Researcher: The target is an acyl-CoA thioesterase from Bacteroidota.

Target sequence: MDYQYLHSFPIQIRWNDIDVLGHTTNSVYQQYFDLGRLQYFNDVLKEQMDFQEEGLILASISVNYFNPINLYDKIEVRTKIVRLGNKSLEMHQIVFNLSTNVTAAESKGIMVGFSGKDNKTIPVPERWRNRIAEFEKDIDFGL

Starting binder: SLDDLDNDEKDEVIDKILDKVEPKIKLLRELAEKSPNGSASLPATVDVEFKGKQMRFTVTLQMSLQ

Modelled complex:
């Protein structure tokens, strides 16, 4: 299913992001996804996480690469939460190339609630669930 | 794969995955605490049984203490 992404974050491609064959490495795409994810939580959760009390761990399930990017392309990371479970949320991300109008890569993962002080998984805080549901207006989370 | 499951089925399978990986999360935290930037990554391969079938998942666990 193709999702309607409501969050995007522009990425500046750096010279060293492109290898000698004109391709971007997997580790560079991961950096783009990380930046988009950080910005999503800053924009949507509107608080700084205290990992000792309430944090999120990423369990990345799949990453797929479809189309190349070039140094002067305009790209952005689009991020969406598509499911809220008890201790987890499902996050889908793409790198979208605005210059070529195609998806360059996708990442699908689960963010897991975690307490650093208790060293155990925890339910996703209710206030985070509410803020995500308020932002992702096109998804019925059944809250 | 998870893409073939509905949301209730996903919740059940993900809970089973989380049960299996929880011991590795302690190791992941120790690695993140020792890392210069407070971040660490661990691969995990887990087998879960769902509806009589064995399913194998390879996941990458990532933690940042920042």

Modeller: All structures and outcomes here are computed predictions, not assay measurements.

Researcher: What does Asp3→Pro + Ile14→Gln do to the binder?

Modeller: It is expected to hurt badly, so the starting design remains the parent. There, Asp3 forms a salt bridge with target Lys108, and helical Ile14 rests on target Ile110. The variant cannot be placed reliably, and losing either the charge pair or the hydrophobic contact could be responsible.

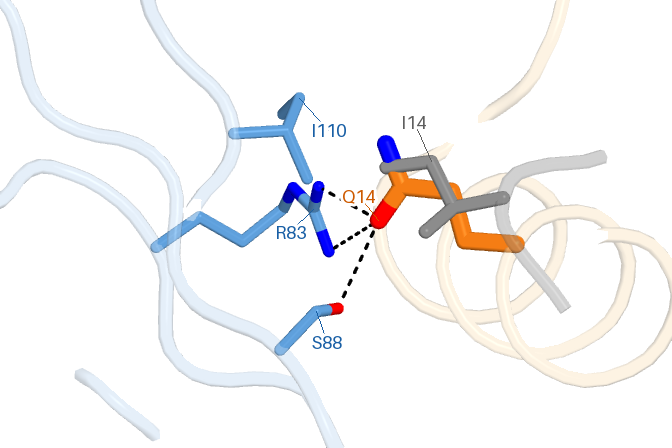
Ile14→Gln near target Arg83, Ser88 and Ile110, with the old side chain gray, the new one orange and target residues blue. These views use one predicted model apiece and draw its polar contacts as dashes; the discussion ignores those that don't recur across predictions.

Researcher: And Arg29→Lys + Val59→Leu?

Modeller: That is expected to help, and becomes the parent. On the helix, Arg29 hydrogen-bonds to the backbone of target Gly116, whereas Lys29 lies against target Phe114 and Gly116. On the second strand, the larger Leu59 keeps valine's contact with target Ile61. Either mutation might improve the fit.

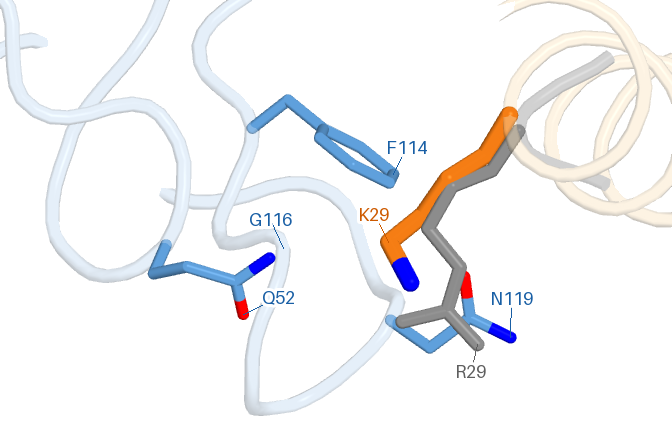
Arg29→Lys beside target Phe114 and Gly116.

Researcher: What about Ile25→Val + Gln62→Leu + Ser64→Thr?

Modeller: Expect it to hurt greatly. The shorter helix residue Val25 keeps target Phe114 but loses target Ile57. Strand residue Leu62 retains backbone pairing with target Leu58 but cannot make glutamine's hydrogen bond to target Gln30. Position 64 remains peripheral.

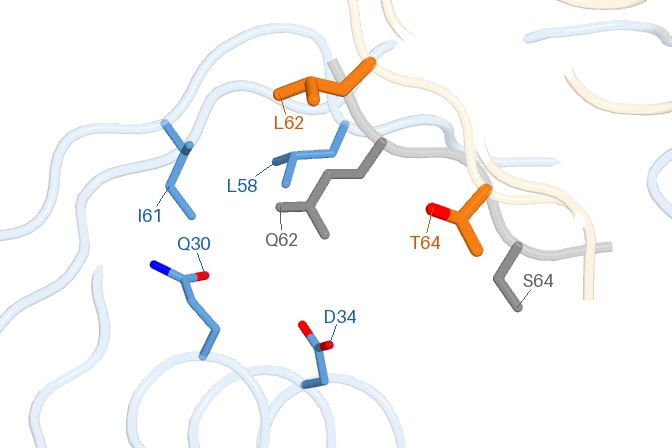
Gln62→Leu + Ser64→Thr near target Gln30, Asp34 and Leu58.

Researcher: Leu2→Phe + Asp11→Ile + Leu59→Tyr?

Modeller: This is expected to hurt severely, with no dependable binding arrangement. Isoleucine cannot reproduce Asp11's salt bridge to target Arg83, and both aromatics add bulk near target Ile61. Their effects cannot be separated.

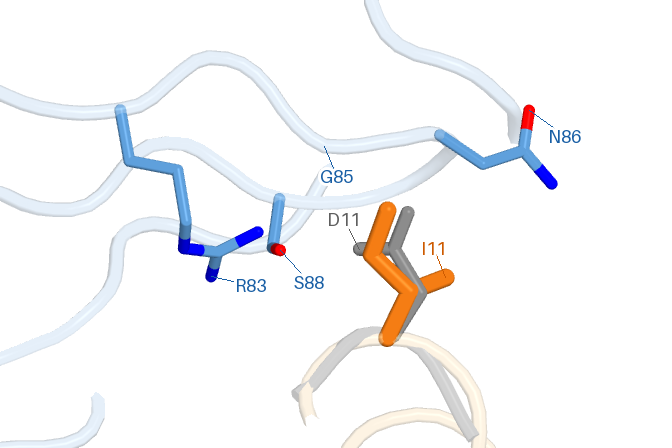
Asp11→Ile laid onto the parent's pose, near target Arg83, Gly85 and Asn86.

Researcher: How does Leu18→His + Thr60→Ile + Gln66→Thr fare?

Modeller: It too is expected to hurt badly, and its placement is uncertain. In the parent, helical Leu18 contacts target Lys87 and Val112, Thr60 pairs backbones with target Ser60, and terminal Gln66 has no stable partner. A polar ring may fit poorly at position 18.

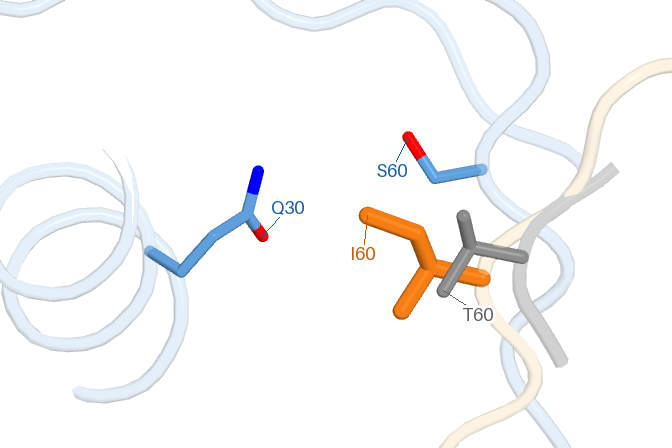
Thr60→Ile near target Gln30 and Ser60.

Researcher: Ile25→Arg + Leu61→Val?

Modeller: The pair is expected to hurt substantially, leaving the docking unresolved. Arginine brings charge where Ile25 meets the target's hydrophobic Ile57 and Phe114, a plausible mismatch. Valine also shortens the strand side chain that covers target Ala59.

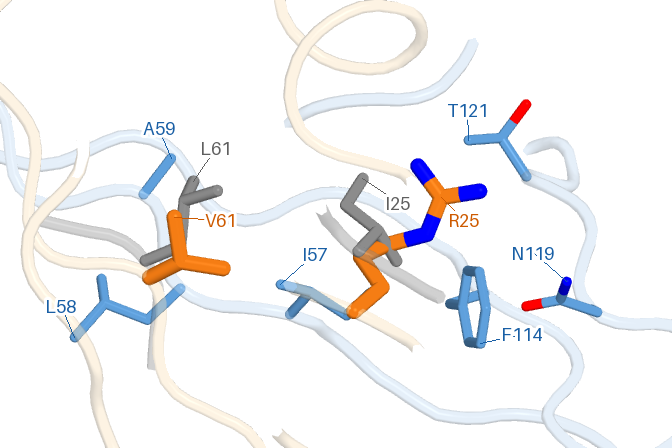
Ile25→Arg + Leu61→Val near target Ile57, Ala59 and Phe114.

Researcher: What happens with Asn7→Tyr + Asp11→Tyr?

Modeller: They are expected to hurt a great deal. Both original helix residues engage target Arg83, Asp11 through its negative charge. Two neutral rings may suit that spot poorly, though no trustworthy pose shows how.

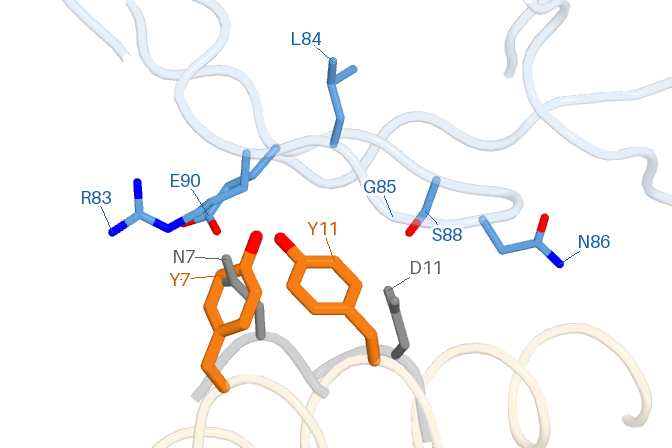
Asn7→Tyr + Asp11→Tyr around target Arg83, Asn86 and Glu90.

Researcher: Asn7→Trp + Leu59→Gly + Thr60→Val?

Modeller: Expect this to hurt heavily. Trp7 keeps target Arg83 and adds target Asp140 and Phe141. However, Gly59 loses target Ile61, and Val60 loses the backbone bond to target Ser60. Flexible glycine may loosen the strand, outweighing the new contacts.

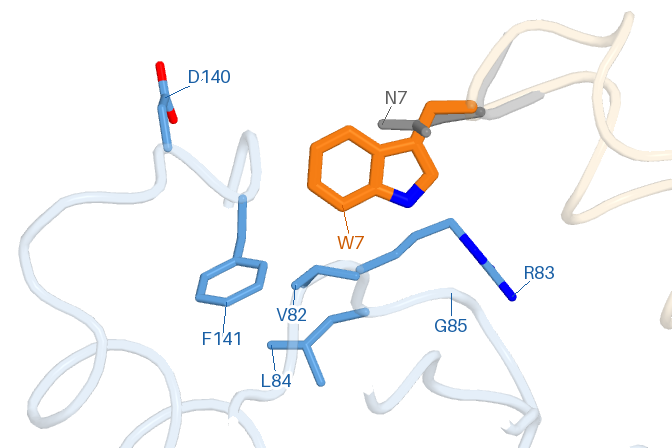
Asn7→Trp near target Arg83, Asp140 and Phe141.

Researcher: And Ile25→Ser + Leu61→Glu + Ser64→Gln?

Modeller: That is expected to hurt severely. Ser25 gives up target Ile57 and Phe114, Glu61 leaves target Ala59, and Gln64 loses a faint contact with target Phe51. The binder shifts, plausibly because polar side chains cover this hydrophobic surface poorly.

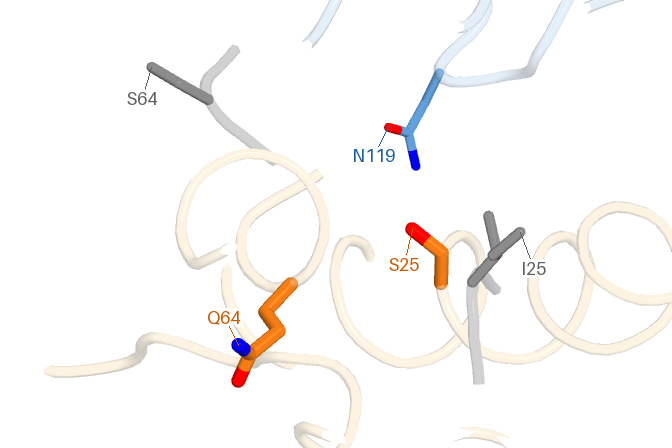
Ile25→Ser + Ser64→Gln with target Asn119, the old binder laid onto the new pose.

Researcher: Lys26→Tyr + Lys29→Met + Ser64→Met?

Modeller: These are expected to hurt. Tyr26 keeps target Asn119, Met29 exchanges target Gly116 for target Phe51, and Met64 reaches target Asp34. The contacts do not explain the decline.

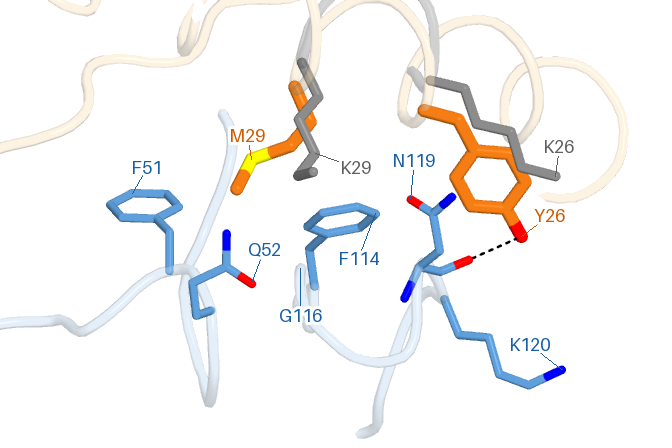
Lys26→Tyr + Lys29→Met near target Phe51, Phe114 and Asn119.

Researcher: What of Lys29→Phe + Glu33→Gln + Thr58→Phe?

Modeller: Together they are expected to help, and all carry forward. Phe29 meets target Phe114 and Gly116 as lysine does, but a ring may complement that surface better. Gln33 skims target Gln52, and position 58 stays marginal. Elsewhere, binder Glu22 gains contact with target Lys120 and a hydrogen bond to target Thr121.

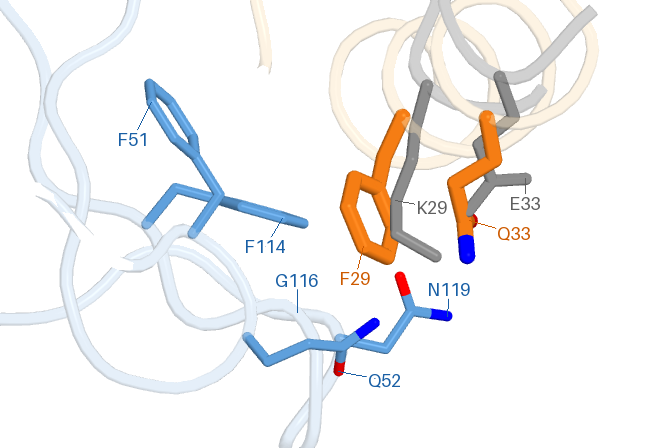
Lys29→Phe + Glu33→Gln near target Gln52, Phe114 and Gly116.

Researcher: Asn7→Trp + Lys10→Glu?

Modeller: This round is expected to hurt badly. Helical Lys10 forms a salt bridge with target Glu90. Glu10 pairs with target Arg83 instead but sits near that same acid, suggesting repulsion. Trp7's added contact with target Phe141 does not rescue the design.

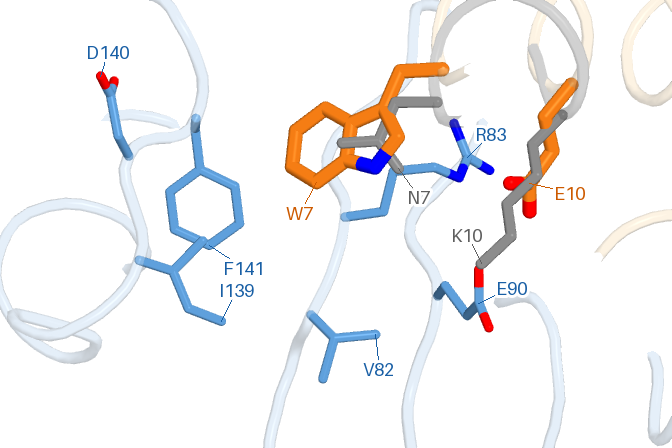
Asn7→Trp + Lys10→Glu near target Arg83, Glu90 and Phe141.

Researcher: Leu18→Ala + Ile25→Ala?

Modeller: The pair is expected to help, giving a new parent. Ala18 trades target Val112 for target Lys87 and Thr121, hydrogen-bonding to the latter through its backbone. Ala25 keeps target Phe114 but loses target Ile57. Binder Asp11 and Asp15 gain hydrogen bonds to target Asn86, while Asp3 and Asp11 lose their salt bridges. Smaller side chains may together let the helix settle against that target loop.

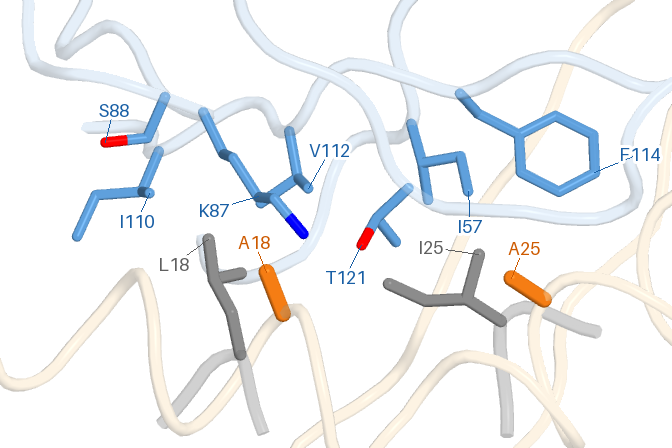
Leu18→Ala + Ile25→Ala near target Lys87, Val112, Phe114 and Thr121.

Researcher: How about Glu22→Asp + Ser64→Asn?

Modeller: Expect it to hurt. Helical Asp22 preserves glutamate's contacts with target Lys120 and Thr121, and position 64 still grazes target Phe51. Binder Gln66 loses target Leu38, but the cause is unclear.

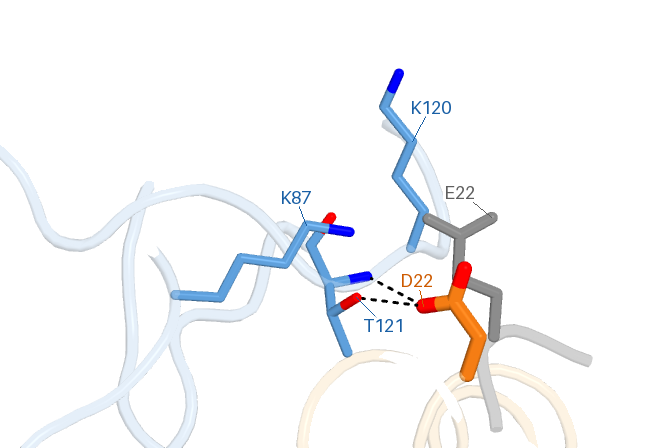
Glu22→Asp near target Lys87, Lys120 and Thr121.

Researcher: Thr60→Glu + Leu65→Lys?

Modeller: That is also expected to hurt. Glu60 makes a backbone bond to target Ser60 that the current parent lacks, but loop residue Lys65 abandons target Phe51. Losing leucine's hydrophobic cover may matter, as may the broken bridge between binder Lys10 and target Glu90.

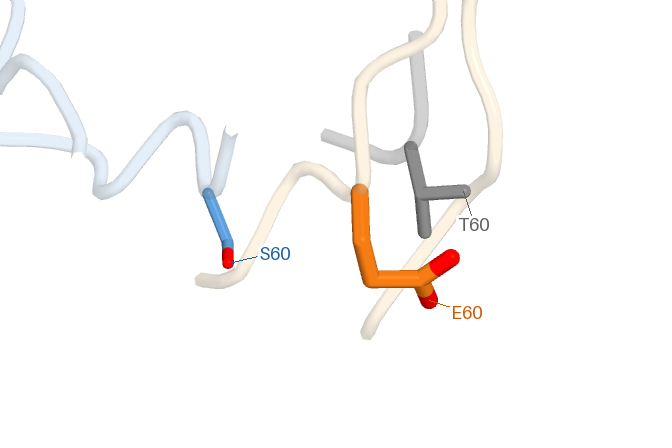
Thr60→Glu beside target Ser60.

Researcher: Val21→Ile + Glu22→Asp + Thr45→Ile?

Modeller: Essentially no change is expected, so the parent stays. Ile21 sits more fully against target Thr121, Asp22 keeps the hydrogen bonds there, and position 45 on the first strand remains outside the interface.

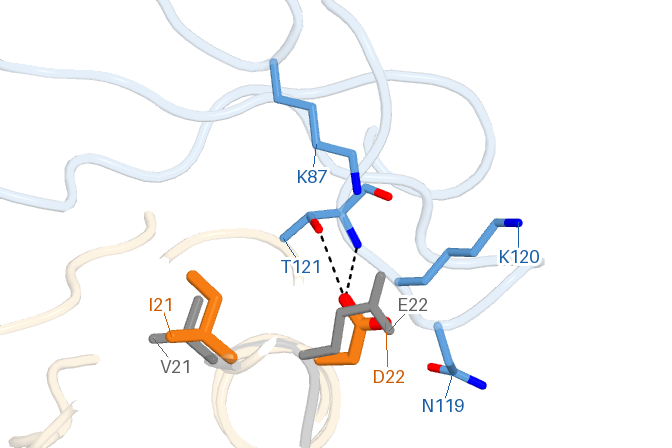
Val21→Ile + Glu22→Asp near target Lys120 and Thr121.

Researcher: And Phe29→Lys + Gln33→Glu + Leu42→Ile?

Modeller: This is expected to hurt greatly. The parent's Phe29 now contacts target Phe51, Gln52, Phe114 and Gly116. Lysine adds hydrogen bonds to target Gly116 and Asn119 but loses target Gln52 and Phe114. Positions 33 and 42 make little or no contact, so the missing ring is the likeliest cause.

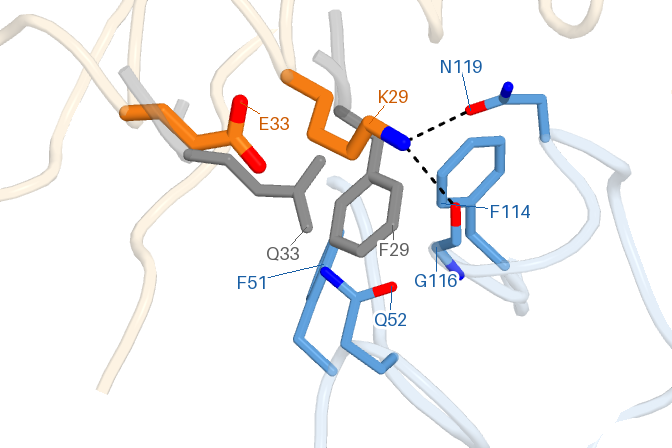
Phe29→Lys + Gln33→Glu near target Phe51, Gln52, Phe114 and Gly116.

Researcher: Asp15→Gln + Ala25→Phe + Phe29→Lys?

Modeller: Expect these to hurt severely. Gln15 loses aspartate's hydrogen bonds to target Asn86 and Lys87, and Lys29 again gives up target Phe114. Phe25 adds target Ile57, Val112 and Thr121, but its bulk may disturb how the helix sits.

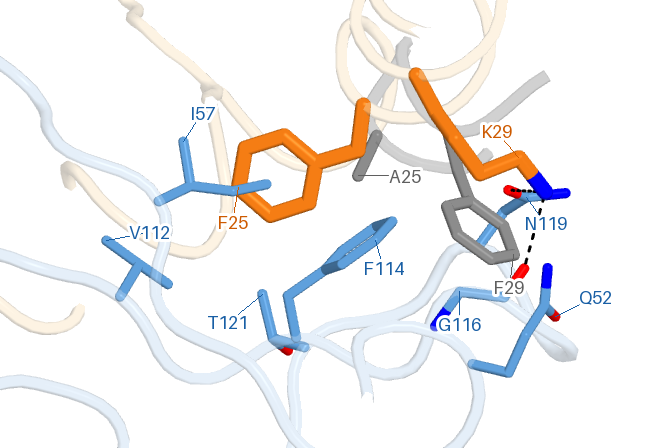
Ala25→Phe + Phe29→Lys near target Ile57, Val112, Phe114 and Gly116.

Researcher: Leu2→Asn + Glu22→Lys + Ala25→Gly?

Modeller: They are expected to hurt badly. Lys22 loses the hydrogen bonds to target Thr121 and brings positive charge near target Lys120. Gly25 only brushes target Phe114 and may weaken the helix. Asn2 drops a marginal contact with target Ile110.

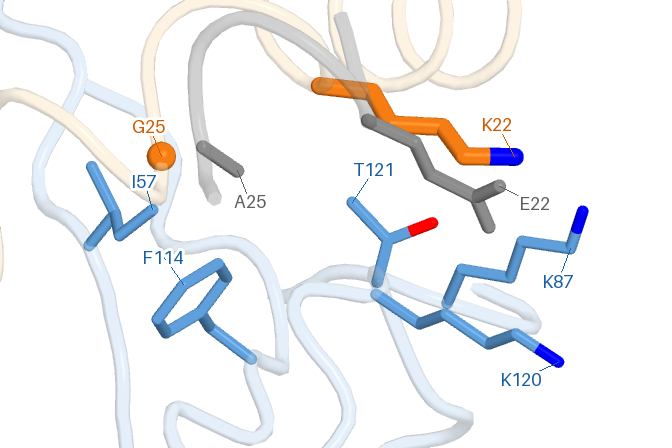
Glu22→Lys + Ala25→Gly near target Phe114, Lys120 and Thr121.

Researcher: Which design comes out best?

Modeller: The parent from round thirteen, predicted to be far better than the start. It carries Leu18→Ala + Ile25→Ala + Arg29→Phe + Glu33→Gln + Thr58→Phe + Val59→Leu.

Final binder: SLDDLDNDEKDEVIDKIADKVEPKAKLLFELAQKSPNGSASLPATVDVEFKGKQMRFFLTLQMSLQ

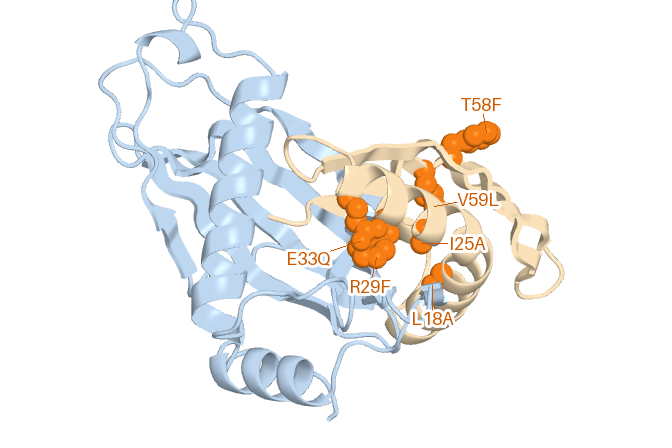
The final complex, with the target pale blue, the binder pale orange and side chains that differ from the start as orange spheres.

Researcher: What does this target want from a binder?

Modeller: The predictions favor hydrophobic cover around target Phe51, Ile57 and Phe114, supplied by the binder's aromatic Phe29 with Met63 and Leu65. Binder Ile14 and Leu61 cover target Ile110 and Ala59, while Gln62 pairs backbones with target Leu58.

Along the binder helix, they favor alanines together at 18 and 25, a positive Lys10 for target Glu90, and acidic residues elsewhere: Asp11, Asp15 and Asp19 for target Asn86 and Lys87, and Glu22 for target Lys120 and Thr121.

They disfavor designs with reversed charge at binder positions 10 or 22, aromatics at 7, glycine at 25 or 59, or polar replacements at 25, 61 and 65. Every round combines mutations, so these preferences for single positions remain inferences.